Seeing how side chains shape a minibinder's interface with a DUF4286 family protein

The starting design was a 90-residue minibinder built of strands and loops, and the model could not settle on how it sat against its target, a DUF4286 family protein.

Target: MKIAYNVTTKISHEAAKDWYRWMMDHHINEVMKTDCFESFRFMQLTNIPTEDGHTFSVQYIAKSHQSLKLYTESYADKLRADVDRNFKDQYVSFRTIMNILDEG

Starting binder: ETKTTTLYGVNPSANKTLELAINIVDADGKSYVVYAKLKITPSEDGDTVSVTLVAKKIVDADTGAVVSRKAKVDATLDKDGTLTSKVKLL

This is the structural model for those sequences.
Amino acid sequence: MKIAYNVTTKISHEAAKDWYRWMMDHHINEVMKTDCFESFRFMQLTNIPTEDGHTFSVQYIAKSHQSLKLYTESYADKLRADVDRNFKDQYVSFRTIMNILDEG
Amino acid sequence: ETKTTTLYGVNPSANKTLELAINIVDADGKSYVVYAKLKITPSEDGDTVSVTLVAKKIVDADTGAVVSRKAKVDATLDKDGTLTSKVKLL
């Protein structure tokens, strides 16, 4: 059974361009280097308010329940700290874990 | 003192939990991240969504080290998936 580890982030207008570039060029690659995920999808939410920032979502597909547990226990804190250090007071995020029931 | 943030795209499914990471700066300019867990319960009439937000840990944003500070947290979630959170470092 495939598992989606989804991170949704609202980023300030001031930081959005730098954050987007940093995600594309660095952070997503560092997450994928953990070998816990088989793929990712980087998306922007539309049809929502943008007065105080832009909202993006990265969906990582975990290789297994065990791989996601390993990521959470061994890598997640360090990778989250990397975001915090680089984008202080610029973002808020939430995370969801979902079973993938079907794909088209 | 109190940081209010708005997040979008939250599915208000019954009994769902989410992990939030809220970056906040205290009065001295020091940056922290409050990690909190949100529990989502729709009302019986379906017009509102009840949520409980509980702070789980607070870290120094520069070092990632867990700190002993405490936070008062609160949140509301509407049926459209808009989450408003309030965080105050104590």

Every structure and outcome here came from computed predictions of the interface, and no affinity was measured. Each step made one or two swaps in the parent, meaning the best binder up to that point.

Step 1 combined L7Q in the binder's first strand with V59L in its fourth. With the parent's placement uncertain, neither Leu7 nor Val59 had an identifiable partner. Predicted affinity fell, and the swaps were dropped. The variant could not be placed reliably either, so contacts offered no explanation.

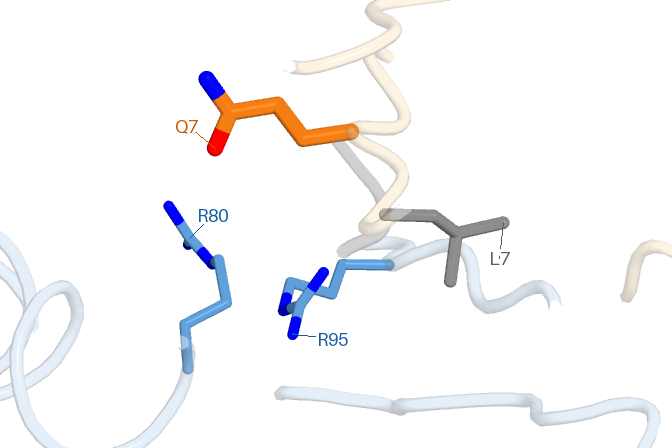
L7Q with target Arg80 and Arg95, the old binder laid onto the new pose; close-ups show the old side chain in gray, the new one in orange and target residues in blue. In every panel, a dashed line is a polar contact in that particular model; the text goes by what most predictions agree on, which may be fewer bonds.

Step 2, D62L, replaced an acidic loop residue of the binder with a hydrophobic one. What Asp62 touched was unknown. By the model, the variant was less likely to bind, and it was set aside. Its position on the target remained unresolved.

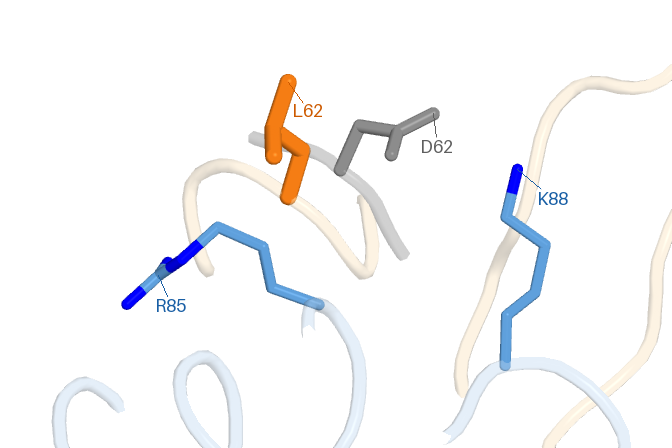
D62L, shown with target Arg85 and Lys88.

Step 3 removed two charges through E19L in the second strand and K57S in the fourth. Binder Glu19 and Lys57 had no contacts that could be trusted. The pair lowered predicted affinity and was discarded. No clear binding mode emerged, and the effects of the two swaps could not be separated.

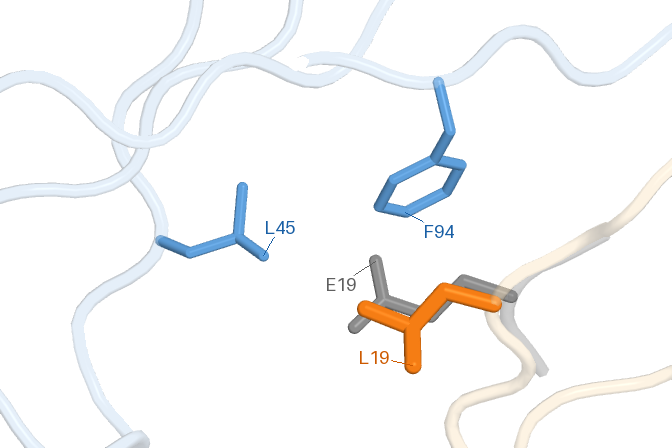
E19L with target Leu45 and Phe94, the old binder laid onto the new pose.

In step 4, Y8V traded the binder's aromatic Tyr8, a first-strand residue with no established partner, for a small branched side chain. Binding became less likely in the model, so the starting design remained the parent. The complex was still too uncertain to suggest a cause.

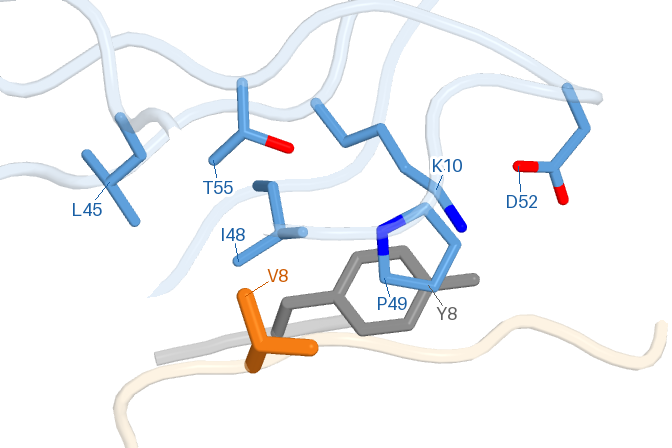
Y8V, shown with target Lys10, Leu45, Ile48, Pro49, Asp52 and Thr55.

Step 5 paired E19S in the second strand with Y35R in the third. Neither Glu19 nor Tyr35 of the binder had defined contacts. Predicted affinity rose sharply, and this variant became the parent.

The binder now had a definite place on the target. Its Ser19 lay against target Arg95, and their backbones were hydrogen bonded, as between neighboring strands of a sheet. Binder Arg35 rested on target Arg80, despite the positive charges of Arg80 and Arg95 close by. A short serine may have let the strands approach each other, while arginine may have offered useful reach over a polar surface. Because the swaps arrived together, neither could be given the credit.

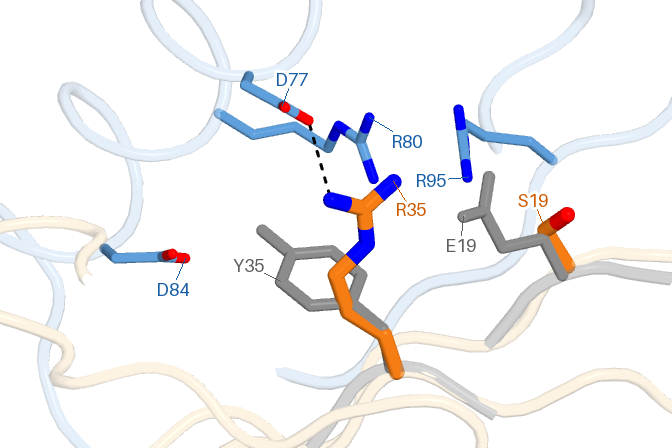
E19S and Y35R, shown with target Asp77, Arg80, Asp84 and Arg95.

Step 6 was N23A, farther along the second strand. Binder Asn23 had touched Lys88 and Asp89 in a target loop and hydrogen bonded to the backbone of Asp89. The model judged the variant far more likely to bind, and the swap was carried forward with E19S and Y35R.

Ala23 nestled against target Asp89 and Tyr91 and formed a main-chain hydrogen bond with Tyr91. The smaller side chain probably allowed the binder's strand to lie closer, exchanging a bond to the loop for a longer stretch of strand pairing.

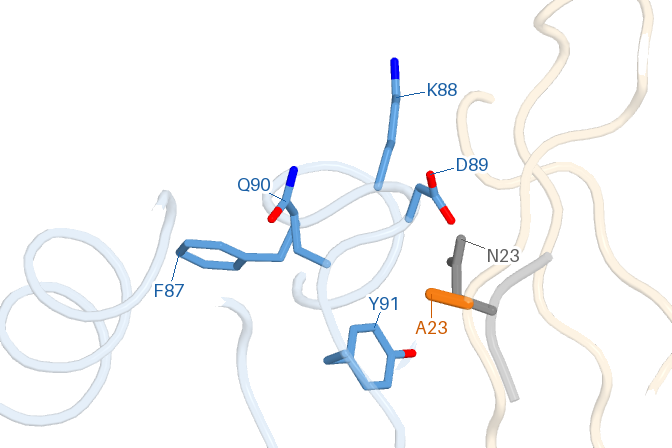
N23A, shown with target Phe87, Lys88, Asp89, Gln90 and Tyr91.

Step 7 tried R35M. In the new parent, binder Arg35 leaned on target Arg80, lay near Arg95 and formed a salt bridge with Asp84 on a target helix. Predicted affinity fell steeply, and arginine was retained. Met35 still touched Arg80, but a neutral side chain could not make the salt bridge. That attraction was apparently worth more than any relief from the neighboring positive charges.

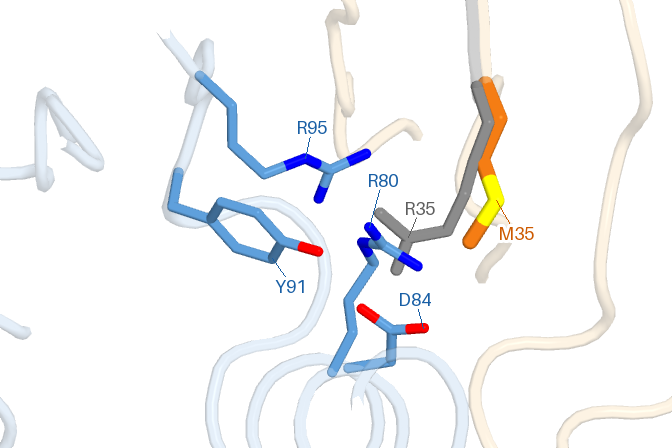
R35M, shown with target Arg80, Asp84, Tyr91 and Arg95.

Step 8, R35Q, put a polar amide in place of the same arginine, the partner of target Arg80 and Asp84. This variant was much less likely to bind, by the model, and was rejected. Gln35 held no lasting contact with the target, and the binder shifted position. Together with methionine, it suggested that this site needed both length and positive charge.

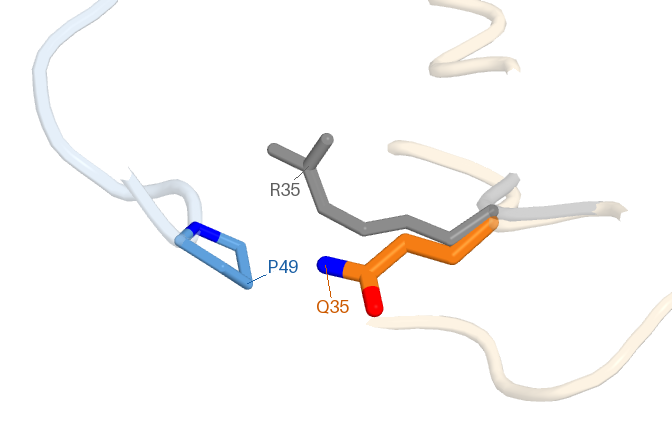
R35Q with target Pro49, the old binder laid onto the new pose.

Step 9 combined Y8R and I22V. Binder Tyr8 had rested on Ile48 and Pro49 in a target loop, and binder Ile22 on target Val92. Predicted affinity was essentially unchanged, so the parent stayed.

Arg8 kept the loop contacts, perhaps because the hydrocarbon stem of arginine could stand in for the ring. Val22 only grazed target Tyr91 and Val92. Elsewhere, binder Leu7 gained contact with target Lys10, while binder Leu20 lost contact with target Phe94. These small gains and losses may have cancelled.

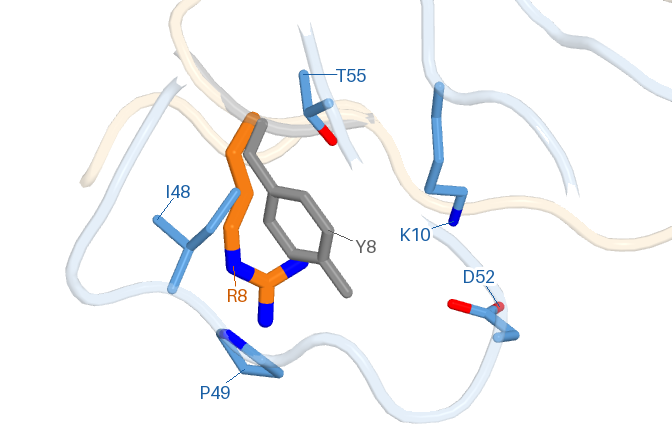
Y8R, shown with target Lys10, Ile48, Pro49, Asp52 and Thr55.

Step 10 introduced A21D in the middle of the second strand, where the backbone of binder Ala21 was hydrogen bonded to that of target Ser93. The model found binding about as likely as before, and the swap was not kept. Asp21 preserved the backbone bond and added salt bridges to target Arg80 and Arg95. Charged groups must shed some water to pair, and that cost may have consumed the benefit.

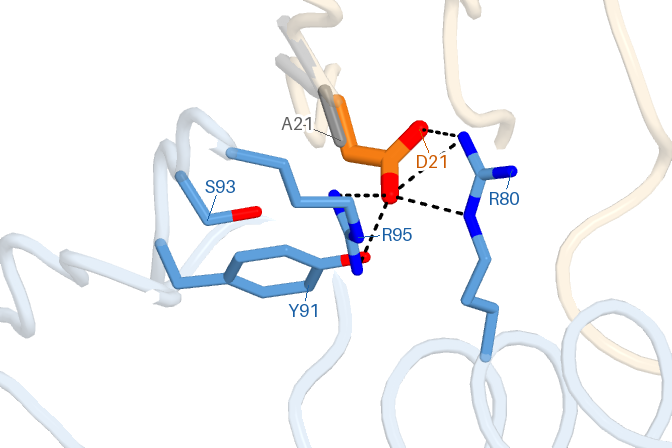
A21D, shown with target Arg80, Tyr91, Ser93 and Arg95.

In step 11, V25R replaced binder Val25, which had sat against target Asp89. Predicted affinity held level, leaving the parent in place. Arg25 maintained the contact and made a salt bridge with Asp89. Restraining a long, flexible side chain beside a loop plausibly cost about as much as the charge pair returned.

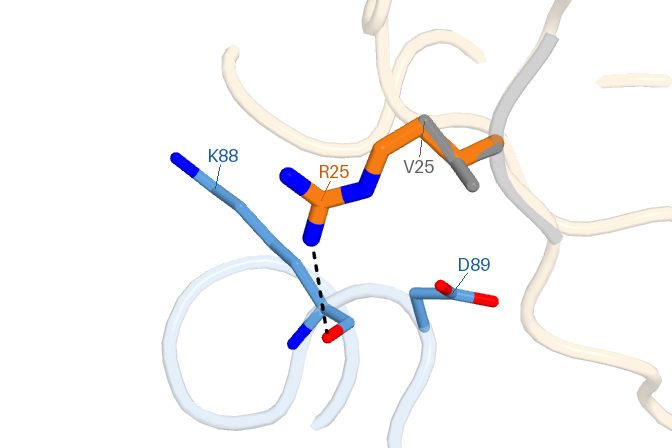
V25R, shown with target Lys88 and Asp89.

Step 12 joined A21D with S31N in the third strand. Binder Ala21 had paired with the backbone of target Ser93, and binder Ser31 had touched target Lys88. There was no appreciable change in predicted affinity, and neither swap was adopted. Asp21 again kept its backbone bond and bridged to target Arg80 and Arg95, while Asn31 stayed against Lys88. Since A21D alone had been neutral, exchanging one small polar residue for another at position 31 seemed to matter little.

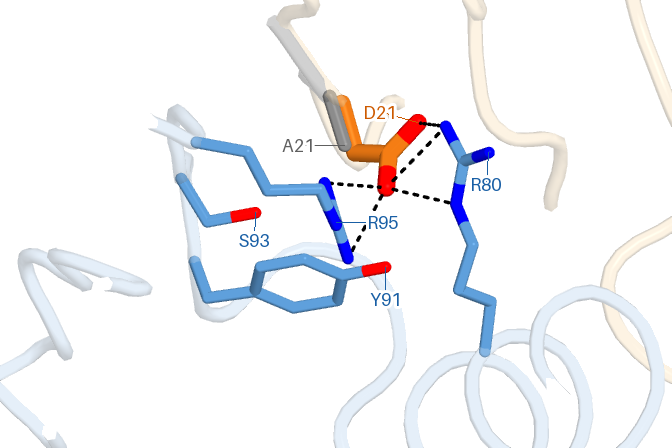
A21D in the double swap, shown with target Arg80, Tyr91, Ser93 and Arg95.

Step 13, V33A, trimmed binder Val33, a third-strand residue lying against target Asp84. By the model, the variant was about as likely to bind as the parent, which was retained. Ala33 still reached Asp84, and binder Ala61 picked up a contact with target Lys88. The full bulk of valine appeared dispensable.

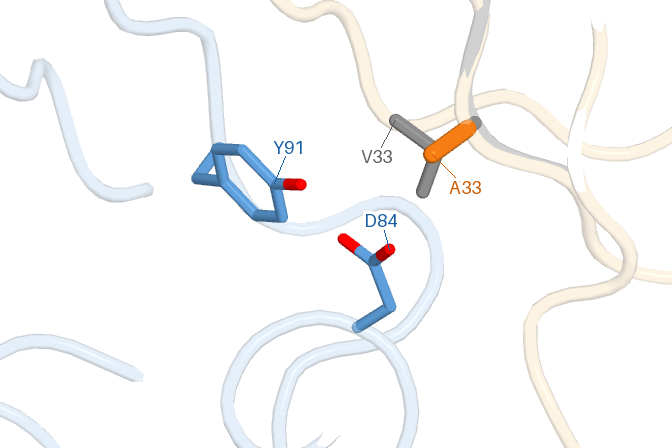
V33A, shown with target Asp84 and Tyr91.

Step 14 tested V33K, placing a long, positive side chain where valine had met target Asp84. Predicted affinity dropped heavily, and the swap was abandoned. The model could no longer place the binder with confidence, so there were no new contacts to read. As valine and alanine were both tolerated, lysine may have been too long for the space, or its charge poorly accommodated beside binder Arg35, even with an aspartate nearby.

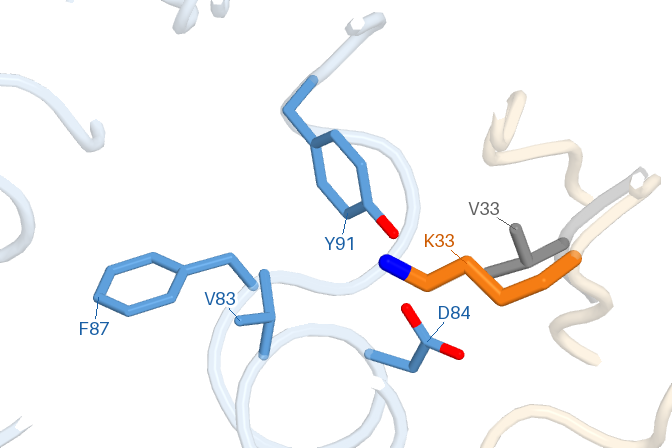
V33K with target Val83, Asp84, Phe87 and Tyr91, the variant laid onto the parent's pose.

Step 15 combined K16P and A61G. Binder Lys16, in the second strand, had no consistent target partner. Binder Ala61, in a loop, had touched target Asp84 and shared a backbone hydrogen bond with Arg85. The variant was less likely to bind in the model and was not kept.

Pro16 likewise had no regular partner. Gly61 merely brushed target Asp84, Arg85 and Lys88, without the hydrogen bond, and binder Leu20 lost touch with target Phe94. Proline lacks the amide hydrogen used in strand pairing, and glycine loosens loops, so either swap could have been responsible.

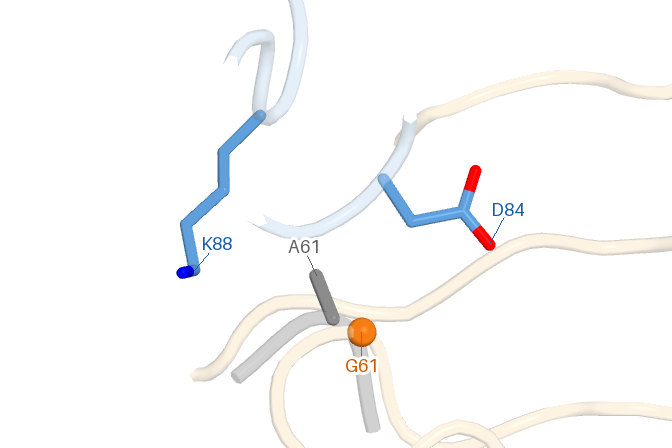
A61G, shown with target Asp84 and Lys88.

Step 16 was I24E, at a second-strand position where binder Ile24 had made only glancing contact with target Asp89. Predicted affinity fell, and isoleucine stayed. Glu24 touched Asp89 just as lightly, so the contacts alone did not explain the loss. Repulsion between the acids, or the removal of a good strand-forming residue, could have contributed.

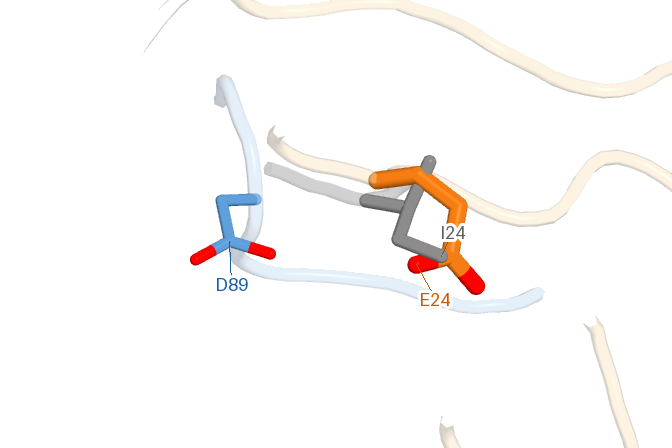
I24E, shown with target Asp89.

Step 17 paired A23N with L90K. Binder Ala23 had fitted against target Asp89 and Tyr91 and bonded to the Tyr91 backbone, whereas Leu90, at the binder's C terminus, had no stable target contact. A large fall in predicted affinity followed, and the parent stood.

The variant had no dependable placement. Restoring asparagine probably undid the gain of step 6. However, the design from step 5 had held a definite position with Asn23, so Lys90 may also have done harm.

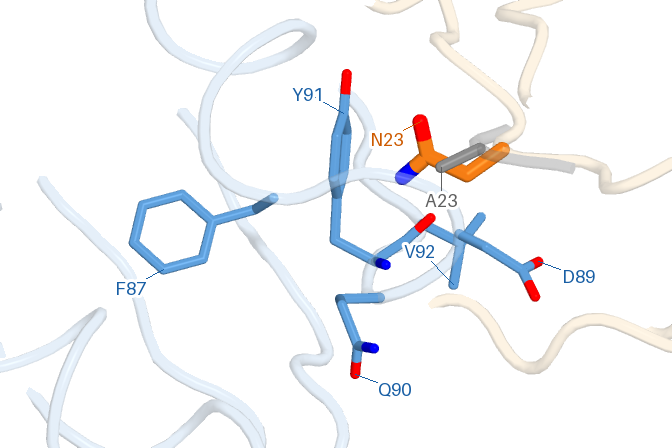
A23N with target Phe87, Asp89, Gln90, Tyr91 and Val92, the variant laid onto the parent's pose.

The best design overall was the one made in step 6, carrying E19S, N23A and Y35R. Its predicted affinity was far above that of the start, and its interface was modelled with confidence.

Final binder: ETKTTTLYGVNPSANKTLSLAIAIVDADGKSYVVRAKLKITPSEDGDTVSVTLVAKKIVDADTGAVVSRKAKVDATLDKDGTLTSKVKLL

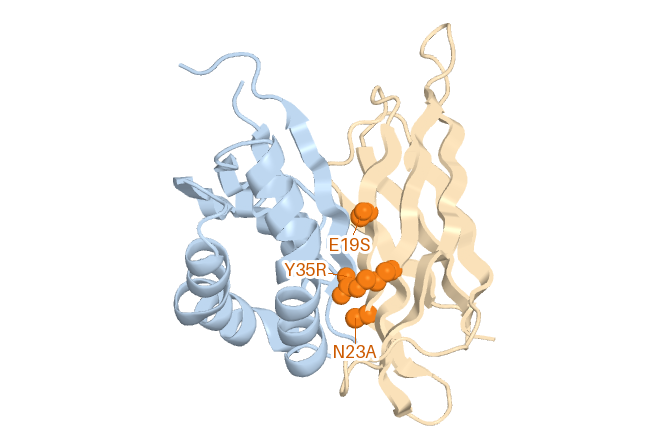
The whole final complex, with the target in pale blue, the binder in pale orange and the side chains that differ from the start as orange spheres.

The predictions favored a binder whose second strand paired with a target strand, joining the backbones of binder Ser19, Ala21 and Ala23 to target Arg95, Ser93 and Tyr91, respectively. Small side chains suited this stretch, with the clearest evidence for alanine at position 23. Alongside it, the binder's hydrophobic Leu7, Val10, Leu18, Leu20 and Ile22 covered the patch around target Val92 and Phe94, while binder Tyr8 met target Ile48 and Pro49.

Against the target helix, the model preferred arginine at binder position 35, within reach of target Asp84, and a small nonpolar residue at position 33. Binder Ala61 added a backbone bond to target Arg85, and binder Lys3 and Asp62 formed salt bridges with target Asp89 and Lys88, respectively. Further salt bridges from binder positions 21 and 25 brought no predicted gain. The binder changes to avoid, by these predictions, were methionine or glutamine at 35, lysine at 33, asparagine at 23, glutamate at 24, and the combination of proline at 16 with glycine at 61.